# Residue replacements in a minibinder directed against a mercuric resistance regulator

The target was the mercuric resistance operon regulatory protein from Acidimicrobiaceae, or possibly one domain of it, with the sequence: MKKVRIGELAKQTRVPVKTLRYYEEIGVLAIAHRGAQGYREYPDDAVDQVRFIKASQAVGLSLKEIREIIAHRQAGVVPCQQVLALLQKRAYDYQERIDELTQARKTLDQLVARAQELEPQDCLPGEVCHLIPSRSAVIGKDQLSNNRFQPNVR

The starting design was a helical minibinder of 66 residues: NMDEEELLEEYEPSILLPPYESFIFDLRRVIRRYKKGKITAEEAIEQMEYELIDYEEELEVEAEEQ

Folding the sequences together gives this model.
Amino acid sequence: MKKVRIGELAKQTRVPVKTLRYYEEIGVLAIAHRGAQGYREYPDDAVDQVRFIKASQAVGLSLKEIREIIAHRQAGVVPCQQVLALLQKRAYDYQERIDELTQARKTLDQLVARAQELEPQDCLPGEVCHLIPSRSAVIGKDQLSNNRFQPNVR
Amino acid sequence: NMDEEELLEEYEPSILLPPYESFIFDLRRVIRRYKKGKITAEEAIEQMEYELIDYEEELEVEAEEQ
């Protein structure tokens, strides 16, 4: 099998050399062999291993979770239900974030619409702008758990 | 798993540094491990040589990306 030096692995995966060393140290990337000249050398499937790590991070898995998945694969166990559960949890978390951002955007749209009906002279120098109400008028039923938050007075 | 958390703490800060500063950080780690008796002088010299080889390869990658 052809081996790949860490510099070539970094170029092919667009992952910095220091990050690849870190992946090896925490066990998500296979341990390198040092060739006769002392360079780190990996099996050629290391490219696929690094691409898997990056793809998994992109969907929100932590390196700790990724290491657990890889350890199960190396032990000959395919942890499909564990992986599915992790992915489903991340998808649920992303949907909750989308809903939060959607609600925030709707609130902002309402403030912008209100501001477009105001005259420039309705804003006073040195005071909090009228465009952002000082009380909870911008908060609907799904407010950002700030019920115990004291309003900023000044 | 203890060594795992210590490893993560020691390496994670160096990962965020530019290559030269990261290299210096790693060399100091080798010296510290030797002074704590965790590695022999021969092992420390070997690890320092490997840190230099890794650093030079990292610089080659950066130069080729220009």

The site on the target was rich in basic residues. Its helices contributed I6, G7, A10, K11, V17, K18, T19, R21, Y22, E25 and I26, its strands R5, R34, G38, Y39 and R40, and its loops P16 and Q37. In the starting complex, Y11 and I15 of binder helix 1 rested on target Y22, and D26 of helix 2 formed salt bridges with target K18 and R21. Helix 3 supplied most of the interface, presenting the acidic E51, D54, E57, E60 and E64 to the target's arginines and lysines, while Y50, I53, E58 and V61 packed against the surface.

All structures and effects on binding described here were computed by a predictive model, and none was measured. A script chose the replacements, which were always in the binder, and each mutant was built from and compared with the best design at that point, termed the baseline.

## 1. E60D

The replacement E60D in helix 3 was predicted to be tolerated, and the baseline was kept. E60 had formed a salt bridge with target R5, whereas the shorter aspartate found no stable partner. Nearby, binder V61 gained packing on target A10, and binder E57 lost its packing on target G7. The salt bridge from position 60 therefore appeared dispensable, perhaps because E57 also paired with R5.

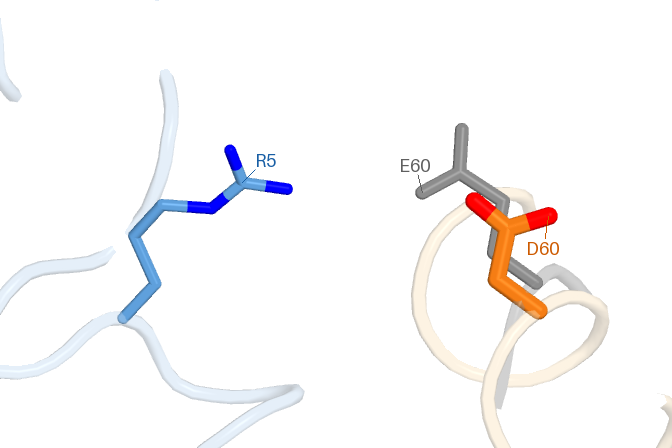
Binder replacement E60D beside target R5, with the old side chain in gray, the new one in orange and the target residue in blue. In every panel, a dashed line is a polar contact in that particular model; the text counts only contacts that most of the models share.

## 2. E4M, E57Q, E58D and V61W

The mutant combining E4M, E57Q, E58D and V61W scored about level with the baseline and was not adopted. In helix 3, Q57 retained packing on target Y39 but gave up the glutamate's contacts with R5, I6 and G7. D58 left target V17 to pack on K18 and pair with R21, while the bulky W61 lay on A10, V15 and P16 instead of G7. In helix 1, M4 reached target K64, where E4 had made no lasting contact.

The binder also moved on the target, and its D26 and E51 lost their salt bridges with R21. The new contacts may have offset these losses.

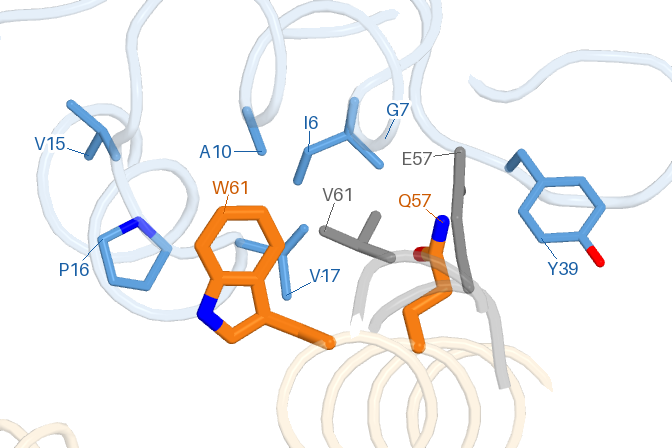
Binder replacements E57Q and V61W, with target I6, G7, A10, V15, P16, V17 and Y39.

## 3. S22G, Y50F and E58D

Together, S22G, Y50F and E58D were predicted to be tolerated, leaving the baseline unchanged. G22 in helix 2 lacked the serine's faint contact with target K18. F50 packed on target R34 and G38 as the tyrosine had, suggesting that the ring sufficed for this contact. D58 again exchanged packing on V17 for a salt bridge with R21.

In an altered binding position, binder P19 met target K18, binder Y11 left target Y22, and D26 and E51 again released R21. In both mutants containing it, D58 seemed to take over that arginine without net benefit.

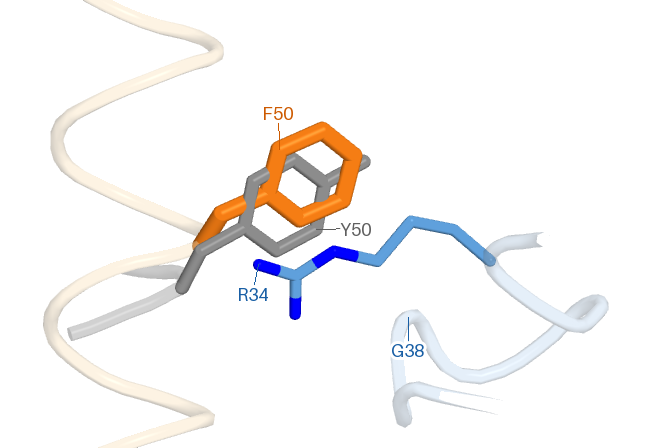
Binder replacement Y50F, with target R34 and G38.

## 4. E57N

E57N alone was predicted to be damaging and was discarded. E57 had packed on target R5, I6, G7 and Y39, formed a salt bridge with R5 and hydrogen-bonded to the backbone of G7. With asparagine, the complex could no longer be placed reliably.

Loss of charge was probably not the whole explanation, since the neutral Q57 had been tolerated in mutant 2, albeit with possible compensation from other replacements. Asparagine is also shorter and less suited to a helix, either of which may have mattered.

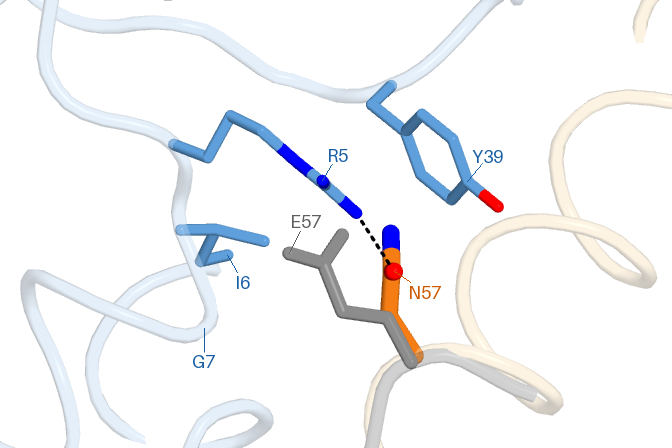
Binder replacement E57N, with target R5, I6, G7 and Y39.

## 5. L7V, E51N and E57K

The combination of L7V, E51N and E57K scored below the baseline and was dropped. No dependable arrangement of the complex emerged, so the new contacts were unknown. L7 in helix 1 had not engaged the target consistently, but E51 and E57 had paired with target R21 and R5, respectively. Neutralizing one acid and reversing the charge of the other plausibly made helix 3 a poorer match for the basic surface, although the individual effects could not be separated.

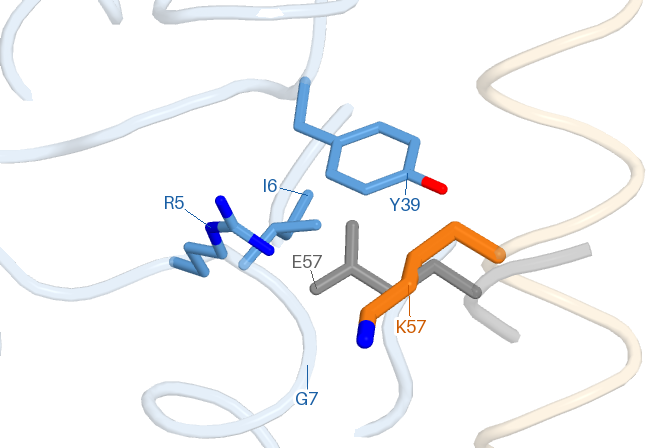
Binder replacement E57K, with target R5, I6, G7 and Y39.

## 6. E51P, I53L and E58R

Introducing E51P, I53L and E58R into helix 3 was predicted to be damaging, and the starting design remained the baseline. The original residues had paired with target R21 (E51), packed on G38 and Y39 (I53) and packed on V17 (E58). The mutant's placement was too uncertain for its contacts to be read. Proline could have distorted the helix, and arginine could have been repelled by target K18 and R21. The conservative I53L could not be judged in such company.

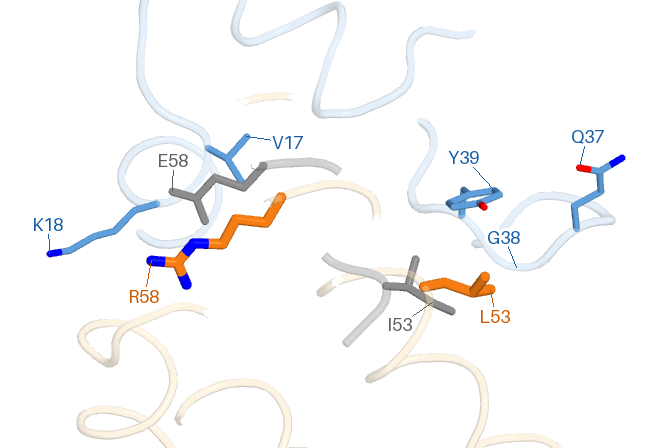
Binder replacements I53L and E58R, with target V17, K18, Q37, G38 and Y39.

## 7. I15L, P19S and E60K

The set I15L, P19S and E60K was predicted to be advantageous and became the baseline. I15 in helix 1 had packed only on target Y22, whereas L15 also packed on K18 and hydrogen-bonded to it through the binder's backbone. S19 in helix 2 grazed K18, with which the proline had made no persistent contact. Elsewhere, binder E58 gained hydrogen bonds to the backbone of target V17 and K18, and V61 packed on A10.

K60 replaced a salt bridge with a positive charge close to target R5. The closer fit around K18 may have outweighed this apparent mismatch, but no replacement could be credited individually.

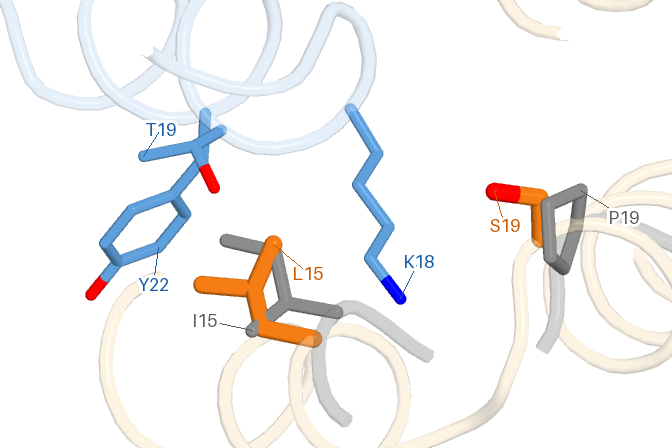
Binder replacements I15L and P19S, with target K18, T19 and Y22.

## 8. E51I

With E51I, the mutant scored below the new baseline and was rejected. The salt bridge between position 51 in helix 3 and target R21 disappeared, and isoleucine established nothing in its place. Binder D54 also lost its packing and salt bridge with R21, and E58 its hydrogen bond to the backbone of V17. Because mutants 2 and 3 had lost the E51 salt bridge without an overall penalty, the cost here may have come from this wider disturbance, with no D58 to take up the arginine.

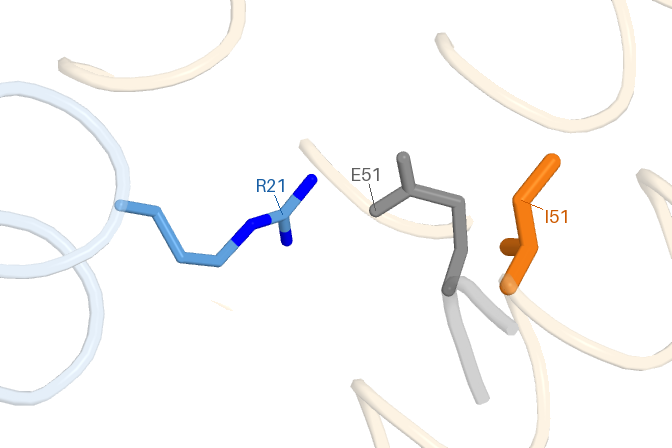
Binder replacement E51I, with target R21.

## 9. S22T

S22T in helix 2 was predicted to be advantageous and was carried forward. Serine and threonine both made only marginal contact with target K18, so the contacts did not account for the gain. The added methyl group may have subtly improved local packing.

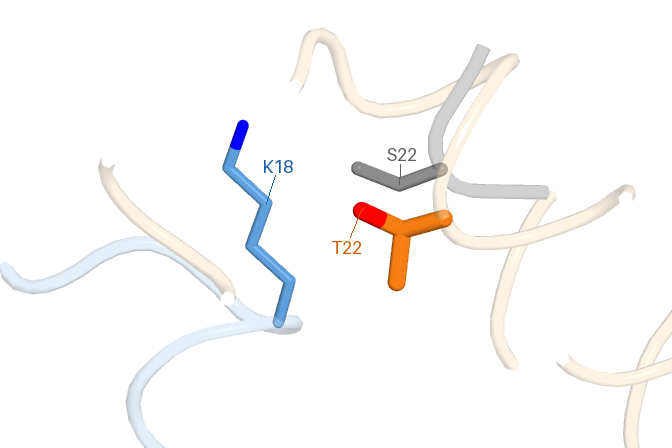
Binder replacement S22T, with target K18.

## 10. E64D

E64D, near the end of helix 3, scored neither clearly above nor clearly below the baseline, and glutamate was retained. Both acids packed on target K11 and formed a salt bridge with it. The flexible lysine could presumably accommodate either side-chain length.

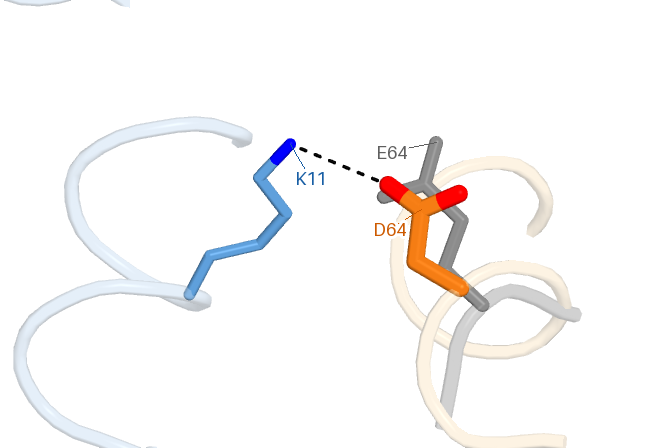
Binder replacement E64D, with target K11.

## 11. D26L

The replacement D26L in helix 2 was predicted to be strongly advantageous, and the mutant became the baseline. D26 had formed a salt bridge with target R21, which leucine only brushed. The new contacts arose in helix 1, where binder L7 packed on target Y22 and binder Y11 on target E25.

The benefit thus seemed indirect. Leucine is nonpolar and favors helices more than aspartate does, and it may have settled the binder so that helix 1 lay more closely against the target. Giving up a salt bridge had evidently not prevented a large predicted gain.

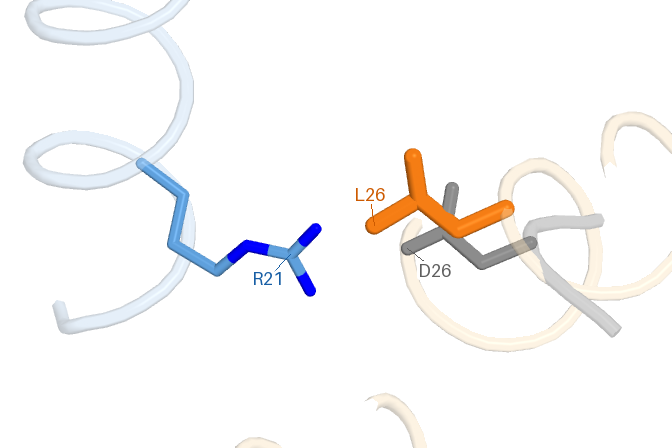
Binder replacement D26L, with target R21.

## 12. L8T, Y11L and E64N

The mutant bearing L8T, Y11L and E64N scored far below the baseline and was set aside. In helix 1, T8 packed on target Y22, which L8 had only skimmed. L11 kept the tyrosine's contact with Y22 but not with E25, and binder L7 lost its packing on Y22. In helix 3, N64 gave up the salt bridge with target K11 and scarcely reached it.

Binder R29 no longer lay near the like-charged target R21, but any relief was insufficient. Loss of the aromatic ring and loss of the acid were both plausible causes.

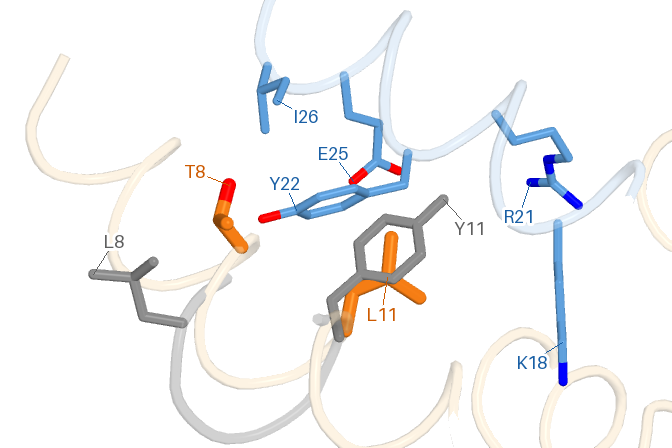
Binder replacements Y11L and L8T, with target K18, R21, Y22, E25 and I26.

## 13. N1D

N1D was predicted to be tolerated but was not kept. Neither residue at the binder's N-terminal loop held a contact with the target, so the added negative charge probably lay too far from the basic surface to matter.

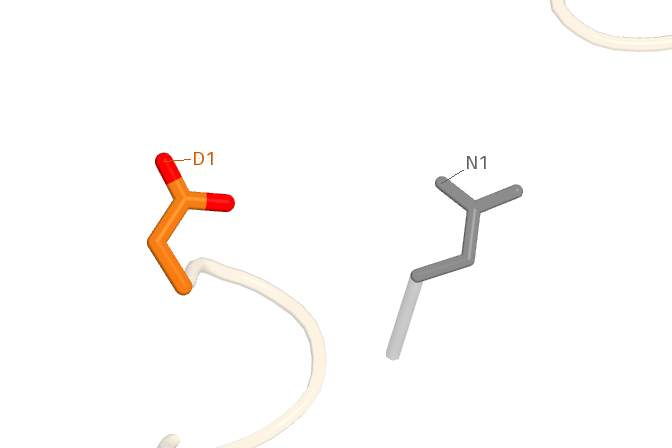
Binder replacement N1D, with the old binder laid onto the new pose and no target residue near enough to be drawn.

## 14. L7E, P13K, F25V and E46Q

With L7E, P13K, F25V and E46Q, the mutant scored above the baseline and replaced it. L7 had by then packed on target Y22, E25 and I26. E7 made no sustained contact, but the neighboring binder L8 took over the same patch, while binder E12 lost a hydrogen bond to Y22.

Positions 13, 25 and 46, in helices 1, 2 and 3 respectively, had no regular target contact before or after. Removing a proline from helix 1 may have helped to reposition L8, but the contacts did not establish the source of the gain.

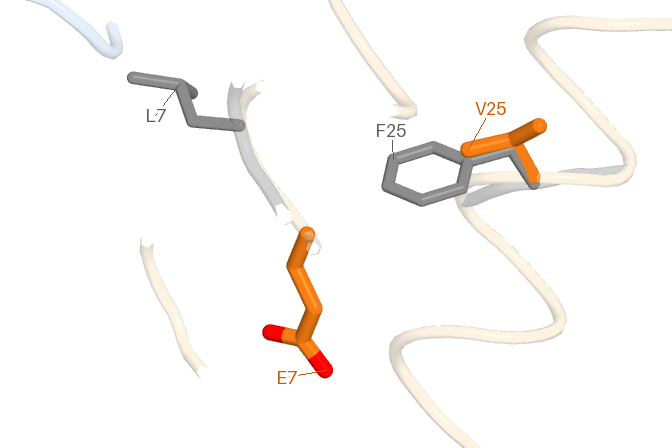
Binder replacements L7E and F25V, with the old binder laid onto the new pose and no target residue near enough to be drawn.

## 15. Y11G

Y11G was predicted to be severely damaging and was not adopted. Y11 in helix 1 had packed on target R21, Y22 and E25 and hydrogen-bonded to the backbone of K18 and Y22. Glycine retained only a glancing contact with Y22. Binder L8 also lost its packing on Y22 and E25, and E58 its packing on K18.

This single replacement suggested that the tyrosine anchored helix 1, although glycine may also have destabilized the helix. That reading agreed with mutant 12, which likewise lacked the ring and hydroxyl group.

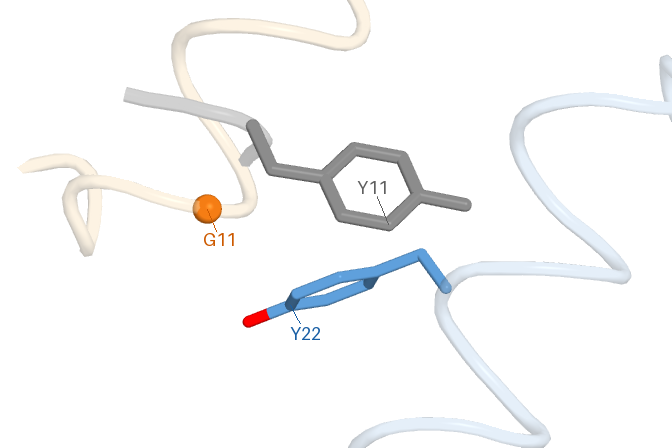
Binder replacement Y11G, with target Y22 and the old binder laid onto the new pose.

## 16. L15P, L26A and R29D

L15P, L26A and R29D together scored far below the baseline, which was retained. P15 lost the leucine's packing on target K18 and Y22 and its backbone hydrogen bond to K18. In helix 2, A26 lost the light contact with target R21, while D29 removed both an unfavorable proximity to R21 and a salt bridge with target E25.

The binder shifted, and its E4 paired with target R67. Meanwhile, L8 left target E25, Y11 lost its hydrogen bond to the backbone of Y22, and E12 ceased to pack on Y22. Disruption of helix 1 by proline was a plausible cause, though the helix 2 replacements may have contributed.

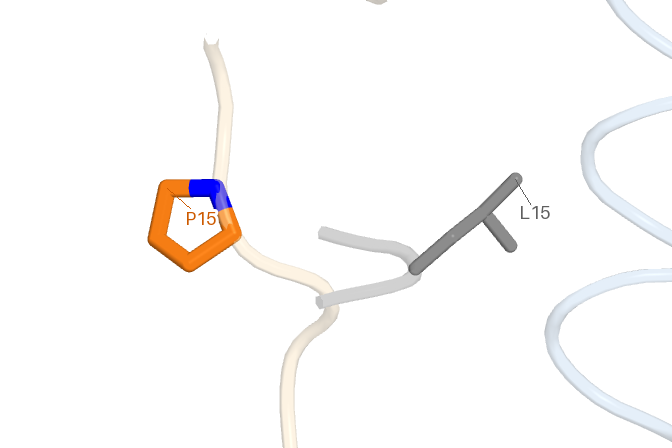
Binder replacement L15P, with the old binder laid onto the new pose and no target residue near enough to be drawn.

## The final design and the requirements of the target

Mutant 14 was the best design overall. It carried L7E, P13K, I15L, P19S, S22T, F25V, D26L, E46Q and E60K, scored far above the starting design and had a confidently predicted interface.

Its sequence was: NMDEEEELEEYEKSLLLPSYETFIVLLRRVIRRYKKGKITAEEAIQQMEYELIDYEEELKVEAEEQ

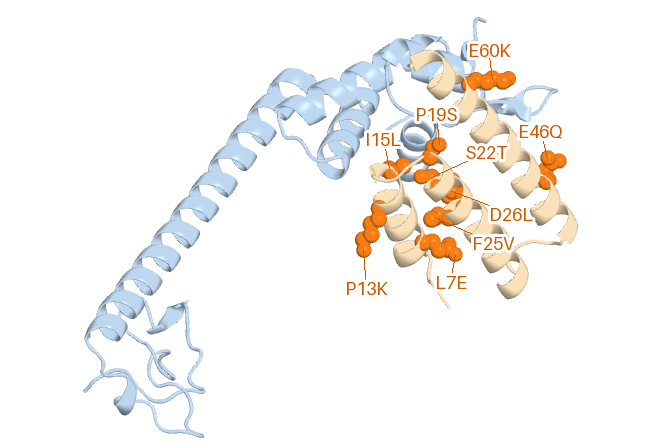
The whole final complex, with the target in pale blue, the binder in pale orange and the side chains that differed from the start as orange spheres.

The predictions favored a binder that engaged the target in two ways. The first was close packing around target K18, Y22, E25 and I26, carried by leucines at binder positions 8 and 15 and a tyrosine at 11. In helix 2, threonine was preferred to serine at 22, and leucine strongly to aspartate at 26.

The second was an acidic face on helix 3. Here the predictions favored glutamates at 51 and 57, facing target R21 and R5. The final model also placed E58 at the backbone of V17 and K18, and D54, which was never varied, among R21, R34 and R40. Either acid served at 64 opposite K11. An aromatic ring at 50 and nonpolar side chains at 53 and 61 supplied packing, while position 60 did not need an acid.

The predictions argued against removing the side chain of Y11, placing asparagine at 57 or placing isoleucine at 51. Less conclusively, because these came with other replacements, they disfavored proline at 15 or 51, basic residues at 57 or 58, and leucine at 11. Despite the target's positive charge, the favored design kept acids only at some of the positions facing it and combined them with a closely packed first helix.